# Nanobody against a Bradyrhizobium excisionase-family protein: design notes

The target is a DNA binding domain-containing protein of the excisionase family from Bradyrhizobium; the sequence shown may be one domain of it. Excisionases are small DNA-binding proteins, best known for helping phage DNA leave a host chromosome.

Target sequence: MADNDNNKQRRLVEFKDGCRYGKFGKTKAYELIAQERIRAYKMGGKTLIDLDSIDEYHASLPRVESRAML

The binder is a nanobody, which meets its target mainly through three loops, CDR1 to CDR3. Numbering is sequential along each chain, not an antibody scheme.

Starting binder: QVQLQESGGGLVQAGDSLRLSCAASGRTRSLNSMGWFRQAPGKEREFVAGIRLIRGTTHYADFVKGRFTISRDNVKNTVYLQMNSLKPEDTAVYYCAASNSAFLIRSPKRVDYWGQGTQVTVSS

The site combines helix residues (Q35, D52, S53, D55, E56, A59, S60), a strand (R39, A40, Y41) and nearby loops (R11, E36 to I38, L61 to R63). Acidic and basic side chains sit close together, with small or greasy patches between them.

In the starting complex, binder R52 and R55 in CDR2 form salt bridges with the target's acidic helix residues, and I54 packs on S60. In CDR3, S101 and A102 hydrogen-bond around target E36, while F103 lies against E36, R39 and Y41.

Structures and binding effects alike are computed here: plausible, but predictions, not measurements.

## 1. N100K/S101F/F103D

All three mutations fall in CDR3. N100 only grazes target E36 and R37, S101 hydrogen-bonds to E36, and F103 packs on E36, R39 and Y41.

N100K/S101F/F103D on the binder: predicted binding is far down vs. the working design, which stays as it is. The model no longer settles on a dependable docked position, so there are no new contacts to read. Losing the aromatic ring at 103 is one likely reason, but the three changes are not separated.

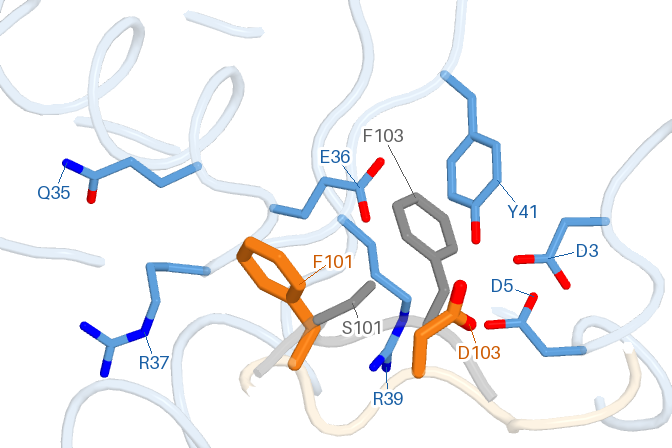
Close-up of S101F and F103D laid onto the earlier pose, with old side chains gray, new ones orange and target residues, including E36, R39 and Y41, blue. In every panel, a dashed line is a polar contact in that particular model; the description keeps to bonds found in a majority of the models.

## 2. I54L/F103Y/D112S

I54 in CDR2 packs on target S60. F103 in CDR3 covers E36, R39 and Y41, and D112, late in CDR3, has no steady contact.

With I54L/F103Y/D112S, the binder is predicted to hold the target more firmly, and all three mutations are carried forward. L54 now packs on target D55, E56 and A59. Y103 keeps the contacts of F103 and adds a side-chain hydrogen bond to the backbone of A40. S112 still touches nothing. Elsewhere, binder R29 gains packing on S60 while R55 loses its packing on E56. Tyrosine probably suits the spot because it keeps the ring and adds a polar group, though the gain belongs to the set.

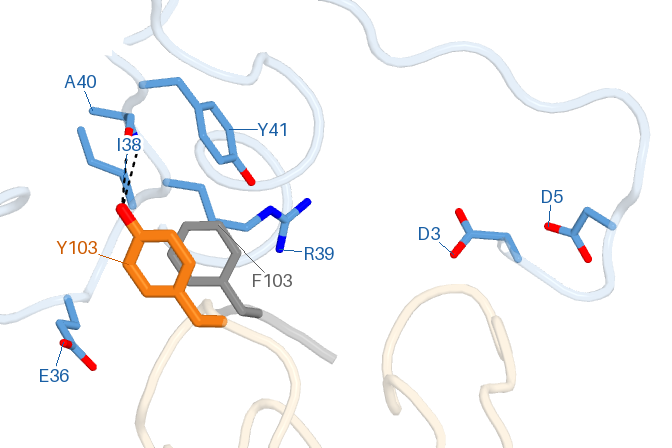
Close-up of F103Y with target residues including E36, R39, A40 and Y41.

## 3. R52T/Y103I

R52 in CDR2 lies close to target R39, a like charge. Y103 packs on E36, R39 and Y41 and hydrogen-bonds to the backbone of A40.

For variant R52T/Y103I, computed target affinity versus the working design is far lower, and neither mutation is kept. The docked position becomes unreliable. Isoleucine is greasy but has no ring and no hydrogen-bonding group, which may be why it cannot stand in for tyrosine; the loss of arginine's charge at 52 could also contribute.

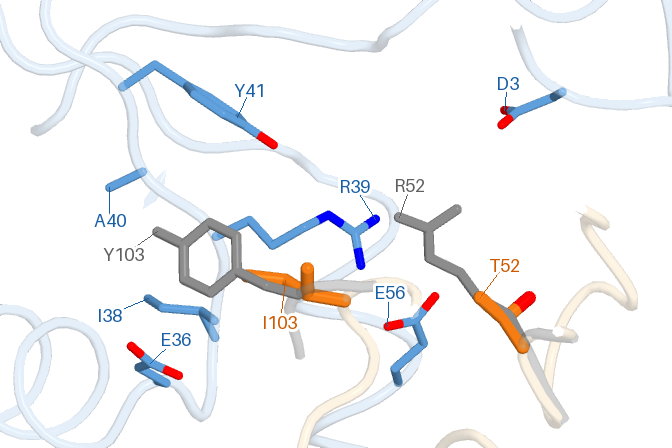
Close-up of R52T and Y103I laid onto the earlier pose, with target residues including E36, R39, Y41 and E56.

## 4. N32I/S101K

N32 in CDR1 makes only slight contact with target E56. S101 in CDR3 hydrogen-bonds to E36.

Under the N32I/S101K variant, interaction with the target is expected to be favoured over that of the working design, and both mutations are carried forward. I32 now packs on E56, and K101 hydrogen-bonds through its side chain to the backbone of Q35. R29 gives up its packing on S60 and comes near R63, a like charge. A plausible benefit is lysine's positive charge beside acidic E36, but the two mutations share the credit.

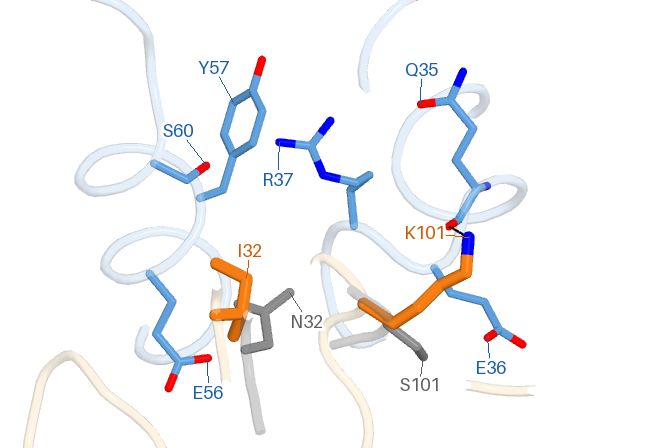
Close-up of N32I and S101K with target residues including Q35, E36, E56 and S60.

## 5. I105L

This single mutation swaps one greasy CDR3 residue for another of the same size. I105 has no steady contact with the target.

I105L on the binder: binding is predicted to go up vs. the working design, and L105 is carried forward. The new side chain does not touch the target either. The one listed gain is at L54, which now packs on A59. Any benefit must therefore be indirect, and the contacts do not show how it arises.

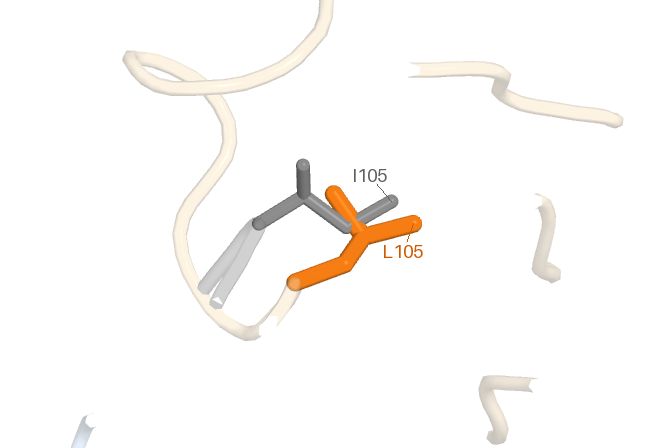
Close-up of I105L, with no target residue close enough to be drawn.

## 6. N100R/L104D

Both mutations are in CDR3. N100 grazes target E36 and R37, and L104 has no steady contact.

With N100R/L104D, the binder is predicted to hold the target about as firmly as the working design does, so neither mutation is adopted. R100 comes near R37, a like charge, and D104 touches nothing. These positions probably sit too far to the side for their charge to matter much.

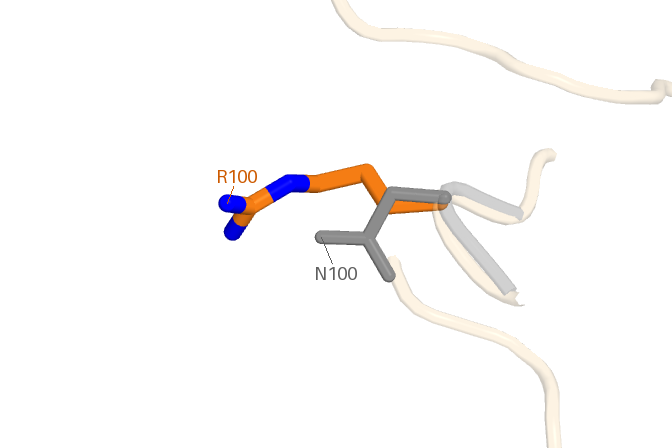
Close-up of N100R, with no target residue close enough to be drawn.

## 7. L104D/R106D

This candidate puts two acidic residues into CDR3, at positions where L104 and R106 make no steady contact.

For variant L104D/R106D, modelled target affinity versus the working design is similar, and the working design stays. D104 comes near target D5, a like charge, while D106 remains free of the target. With so little contact before or after, a flat result is unsurprising.

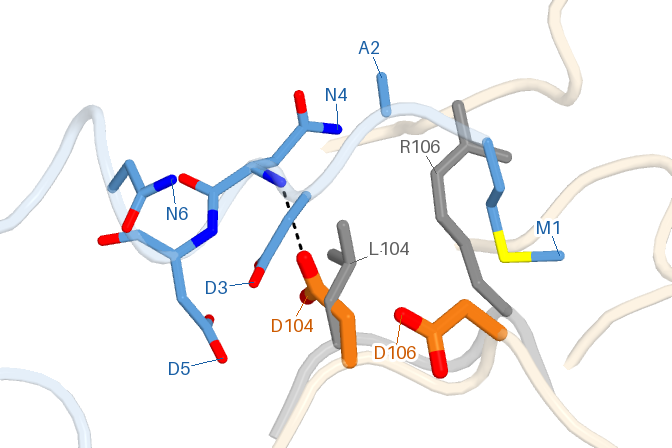
Close-up of L104D and R106D with target residues M1 to N6.

## 8. L31I/N100R/P108E

L31 in CDR1 and P108 in CDR3 have no steady contact. N100 grazes E36 and R37.

Under the L31I/N100R/P108E variant, interaction with the target is predicted to be essentially unaffected, and nothing is carried forward. I31 and E108 stay clear of the target, R100 again nears R37, and R29 regains packing on S60. The main contacts are not altered, which fits the result.

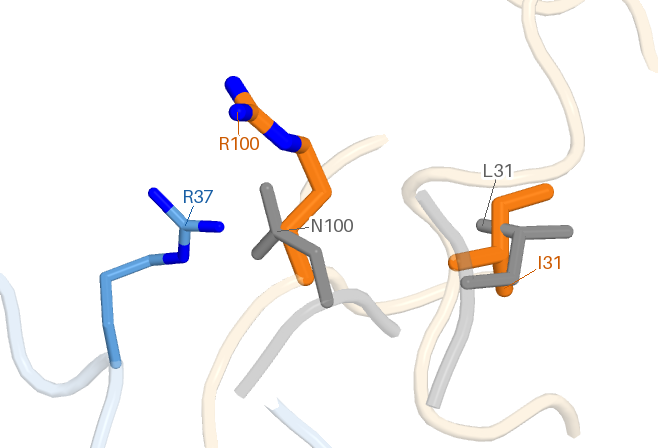
Close-up of L31I and N100R with target residue R37.

## 9. L54E

One mutation, in CDR2: L54 packs on target D55, E56 and A59.

L54E on the binder: predicted binding is far down vs. the working design, which keeps L54. No reliable docked position remains. Since nothing else changes, the loss can be assigned to this position. Glutamate would place a negative charge beside D55 and E56, and repulsion is the likely reason.

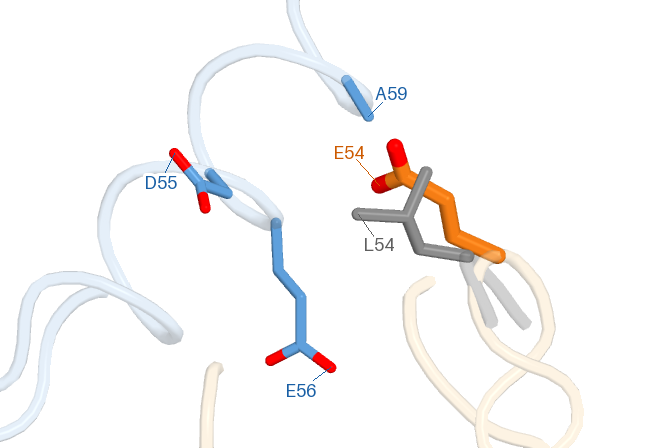
Close-up of L54E laid onto the earlier pose, with target residues D55, E56 and A59.

## 10. Y103S/R106K

Y103 packs on E36, R39 and Y41 and hydrogen-bonds to the backbone of A40. R106 has no steady contact.

With Y103S/R106K, the binder is predicted to hold the target far less firmly, and the working design stays. S103 only brushes E36 and R39, and the A40 hydrogen bond is gone. K106 keeps its charge and still touches nothing, so the small serine at 103 is the likelier cause, though not a proven one.

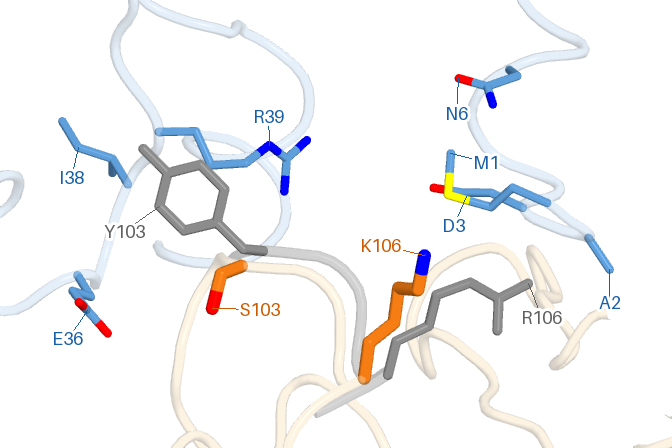
Close-up of Y103S and R106K with target residues including E36, I38 and R39.

## 11. I32D/R55P/A102V

One mutation falls in each loop. I32 packs on E56. R55 forms a salt bridge with D55 and lies near R11, a like charge. A102 pairs backbone to backbone with E36, makes a further backbone hydrogen bond to R39, and packs on R37 and I38.

For variant I32D/R55P/A102V, computed target affinity versus the working design is far lower, and none of the three is kept. The model finds no trustworthy docked position. Proline cannot replace arginine's charge next to D55, and aspartate would face acidic E56; either could be responsible.

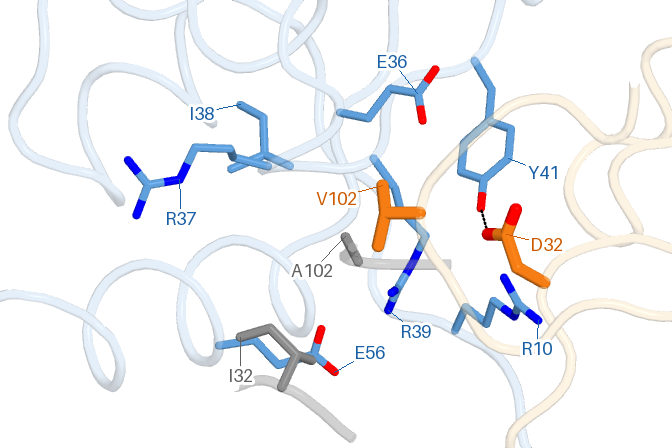
Close-up of I32D and A102V with target residues including E36, R37, I38, R39 and E56.

## 12. L31I/T58S/N100R

L31 in CDR1 and T58 in CDR2 have no steady contact, and N100 grazes E36 and R37.

Under the L31I/T58S/N100R variant, interaction with the target is expected to be about unaffected, so the working design stands. I31 and S58 remain without contact, and R100 nears R37. R29 trades its hydrogen bond to the backbone of L61 for packing on S60. The mutations are mild or peripheral, which probably explains the small effect.

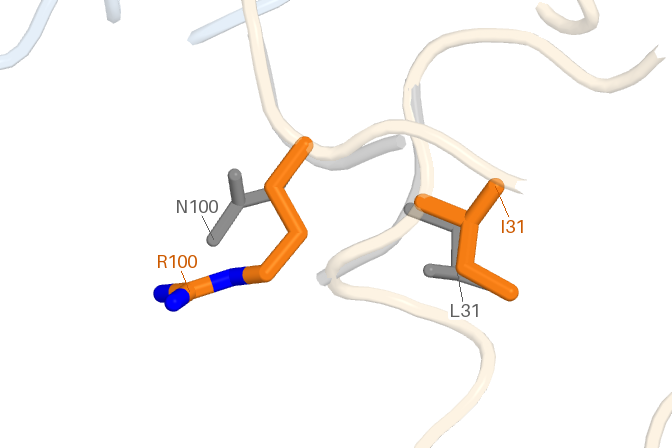
Close-up of L31I and N100R, with no target residue close enough to be drawn.

## 13. S30P/R55S/Y103N

S30 in CDR1 brushes target S60. R55 holds its salt bridge with D55, and Y103 makes its packing contacts and its hydrogen bond to the A40 backbone.

S30P/R55S/Y103N on the binder: binding is predicted to fall far below the working design, which is unchanged. The docked position is lost. Serine removes the charge that pairs with D55, and asparagine removes the ring at 103; the candidate cannot say which costs more.

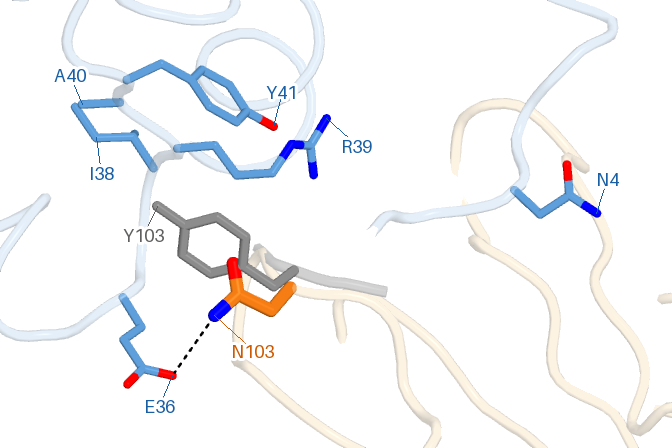
Close-up of Y103N with target residues including E36, R39, A40 and Y41.

## 14. K101E/L104N

K101 hydrogen-bonds to the backbone of Q35 and packs on E36. L104 has no steady contact.

With K101E/L104N, the binder is predicted to hold the target far less firmly, and neither mutation is kept. No dependable docked position is found. Reversing the charge at 101 sets glutamate against target E36, a likely source of repulsion, although L104N changes alongside it.

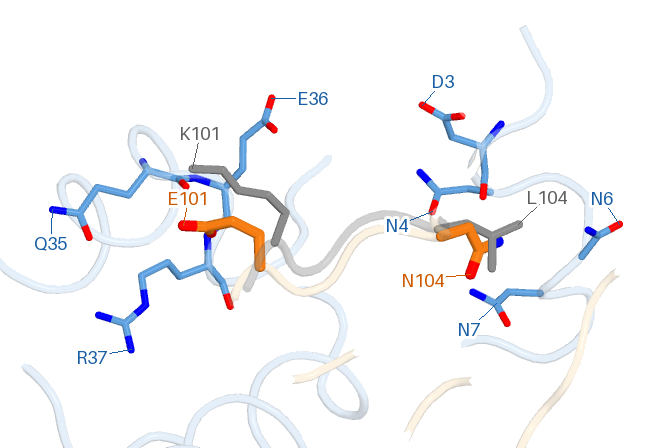
Close-up of K101E and L104N laid onto the earlier pose, with target residues including Q35, E36 and R37.

## 15. L54S/N100S/L104F

L54 packs on D55, E56 and A59. N100 grazes E36 and R37, and L104 is free of steady contact.

For variant L54S/N100S/L104F, predicted target affinity versus the working design is far lower, so L54, N100 and L104 remain. The docked position is again unreliable. Serine is smaller and more polar than leucine and probably cannot fill its place, but the other two mutations are not ruled out.

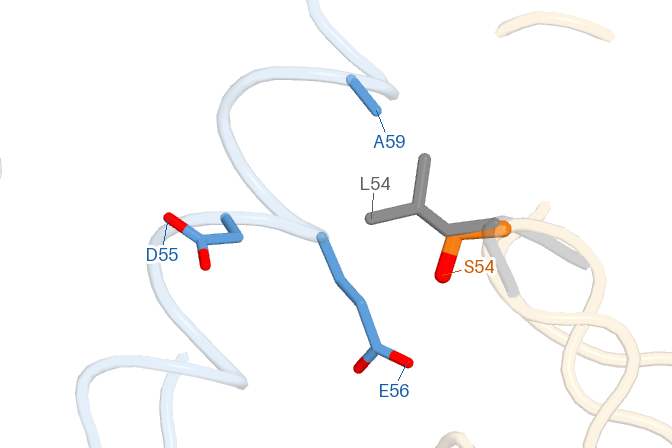
Close-up of L54S laid onto the earlier pose, with target residues D55, E56 and A59.

## 16. I32K/R55N/A102D

I32 packs on E56, R55 pairs with D55, and A102 makes its backbone hydrogen bonds to E36 and R39 while packing on R37 and I38.

Under the I32K/R55N/A102D variant, interaction with the target is predicted to be strongly disfavoured, and the working design stays. No docked position can be trusted. Asparagine lacks the charge that R55 offers D55, and aspartate at 102 adds a negative charge near E36; the contributions cannot be separated.

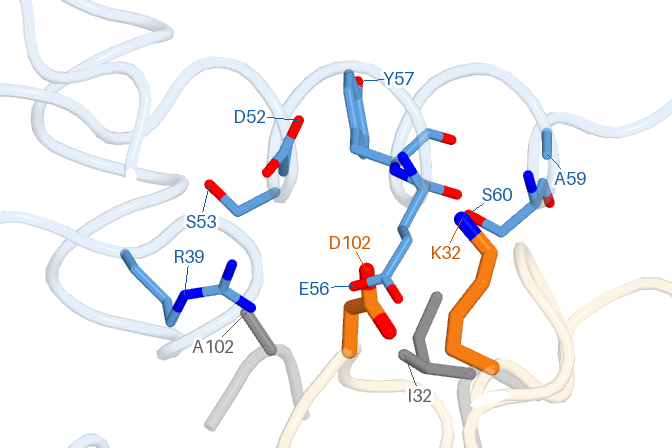
Close-up of I32K and A102D laid onto the earlier pose, with target residues including R39, D52, E56 and S60.

## 17. H59L/Y103E/L104Y

H59 in CDR2 and L104 in CDR3 have no steady contact. Y103 packs on E36, R39 and Y41 and bonds to the A40 backbone.

H59L/Y103E/L104Y on the binder: modelled binding is far down vs. the working design, and nothing is carried forward. The binder shifts on the target. E103 only brushes R39, Y104 packs on R39, and L59 grazes D3. An aromatic ring next door does not make up for the one lost at 103, it seems.

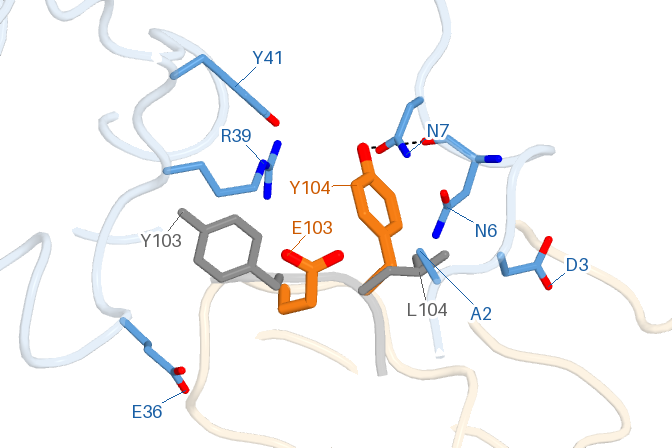
Close-up of Y103E and L104Y with target residues including D3, E36, R39 and Y41.

## 18. I32N/N100R/L105I

Two of these mutations restore starting residues, N32 and I105. I32 packs on E56, N100 grazes E36 and R37, and L105 has no steady contact.

With I32N/N100R/L105I, the binder is predicted to hold the target far less firmly, and the working design is kept. The docked position is lost. Less greasy contact at 32 may contribute, but the contacts do not explain so large a drop.

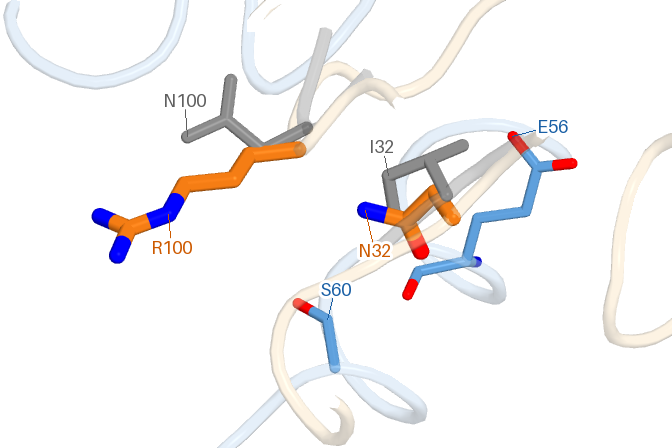
Close-up of I32N and N100R laid onto the earlier pose, with target residues E56 and S60.

## The best design

The best design is the one reached with I105L. It carries N32I, I54L, S101K, F103Y, I105L and D112S, and is predicted to bind far better than the start, through an interface modelled with moderate confidence.

Best binder: QVQLQESGGGLVQAGDSLRLSCAASGRTRSLISMGWFRQAPGKEREFVAGIRLLRGTTHYADFVKGRFTISRDNVKNTVYLQMNSLKPEDTAVYYCAASNKAYLLRSPKRVSYWGQGTQVTVSS

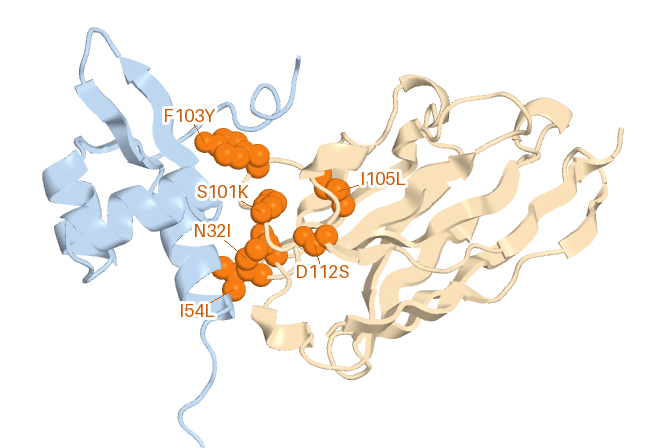
The whole complex, with the target pale blue, the binder pale orange and the side chains that differ from the start as orange spheres.

## What this target wants from a binder

The predictions favor an aromatic residue at binder position 103, against target E36, R39 and Y41. Phenylalanine serves and tyrosine appears in a better set, while D, I, S, N and E all appear in candidates that fall far, always with other mutations.

Position 54 wants a greasy side chain beside D55, E56 and A59. Glutamate fails there on its own, the clearest single result, and serine fails in company.

Positive charge suits the acidic patches: arginine at 52 and 55 facing E56 and D55, lysine at 101 beside E36, and R110, which forms a salt bridge with E36. Replacements at 52, 55 and 101 that remove or reverse the charge all accompany large losses, though never alone. At 102, small alanine looks worth keeping, since V and D appear only in failed sets. At 32, isoleucine is favored over N, D and K, with the same caution.

Positions 31, 58, 100, 104, 106 and 108 accept some changes at little predicted cost, but also offer no gain. Position 105 shows that a residue without target contact can still matter. Above all, avoid acidic side chains next to E36, D55 and E56, and avoid giving up the ring at 103.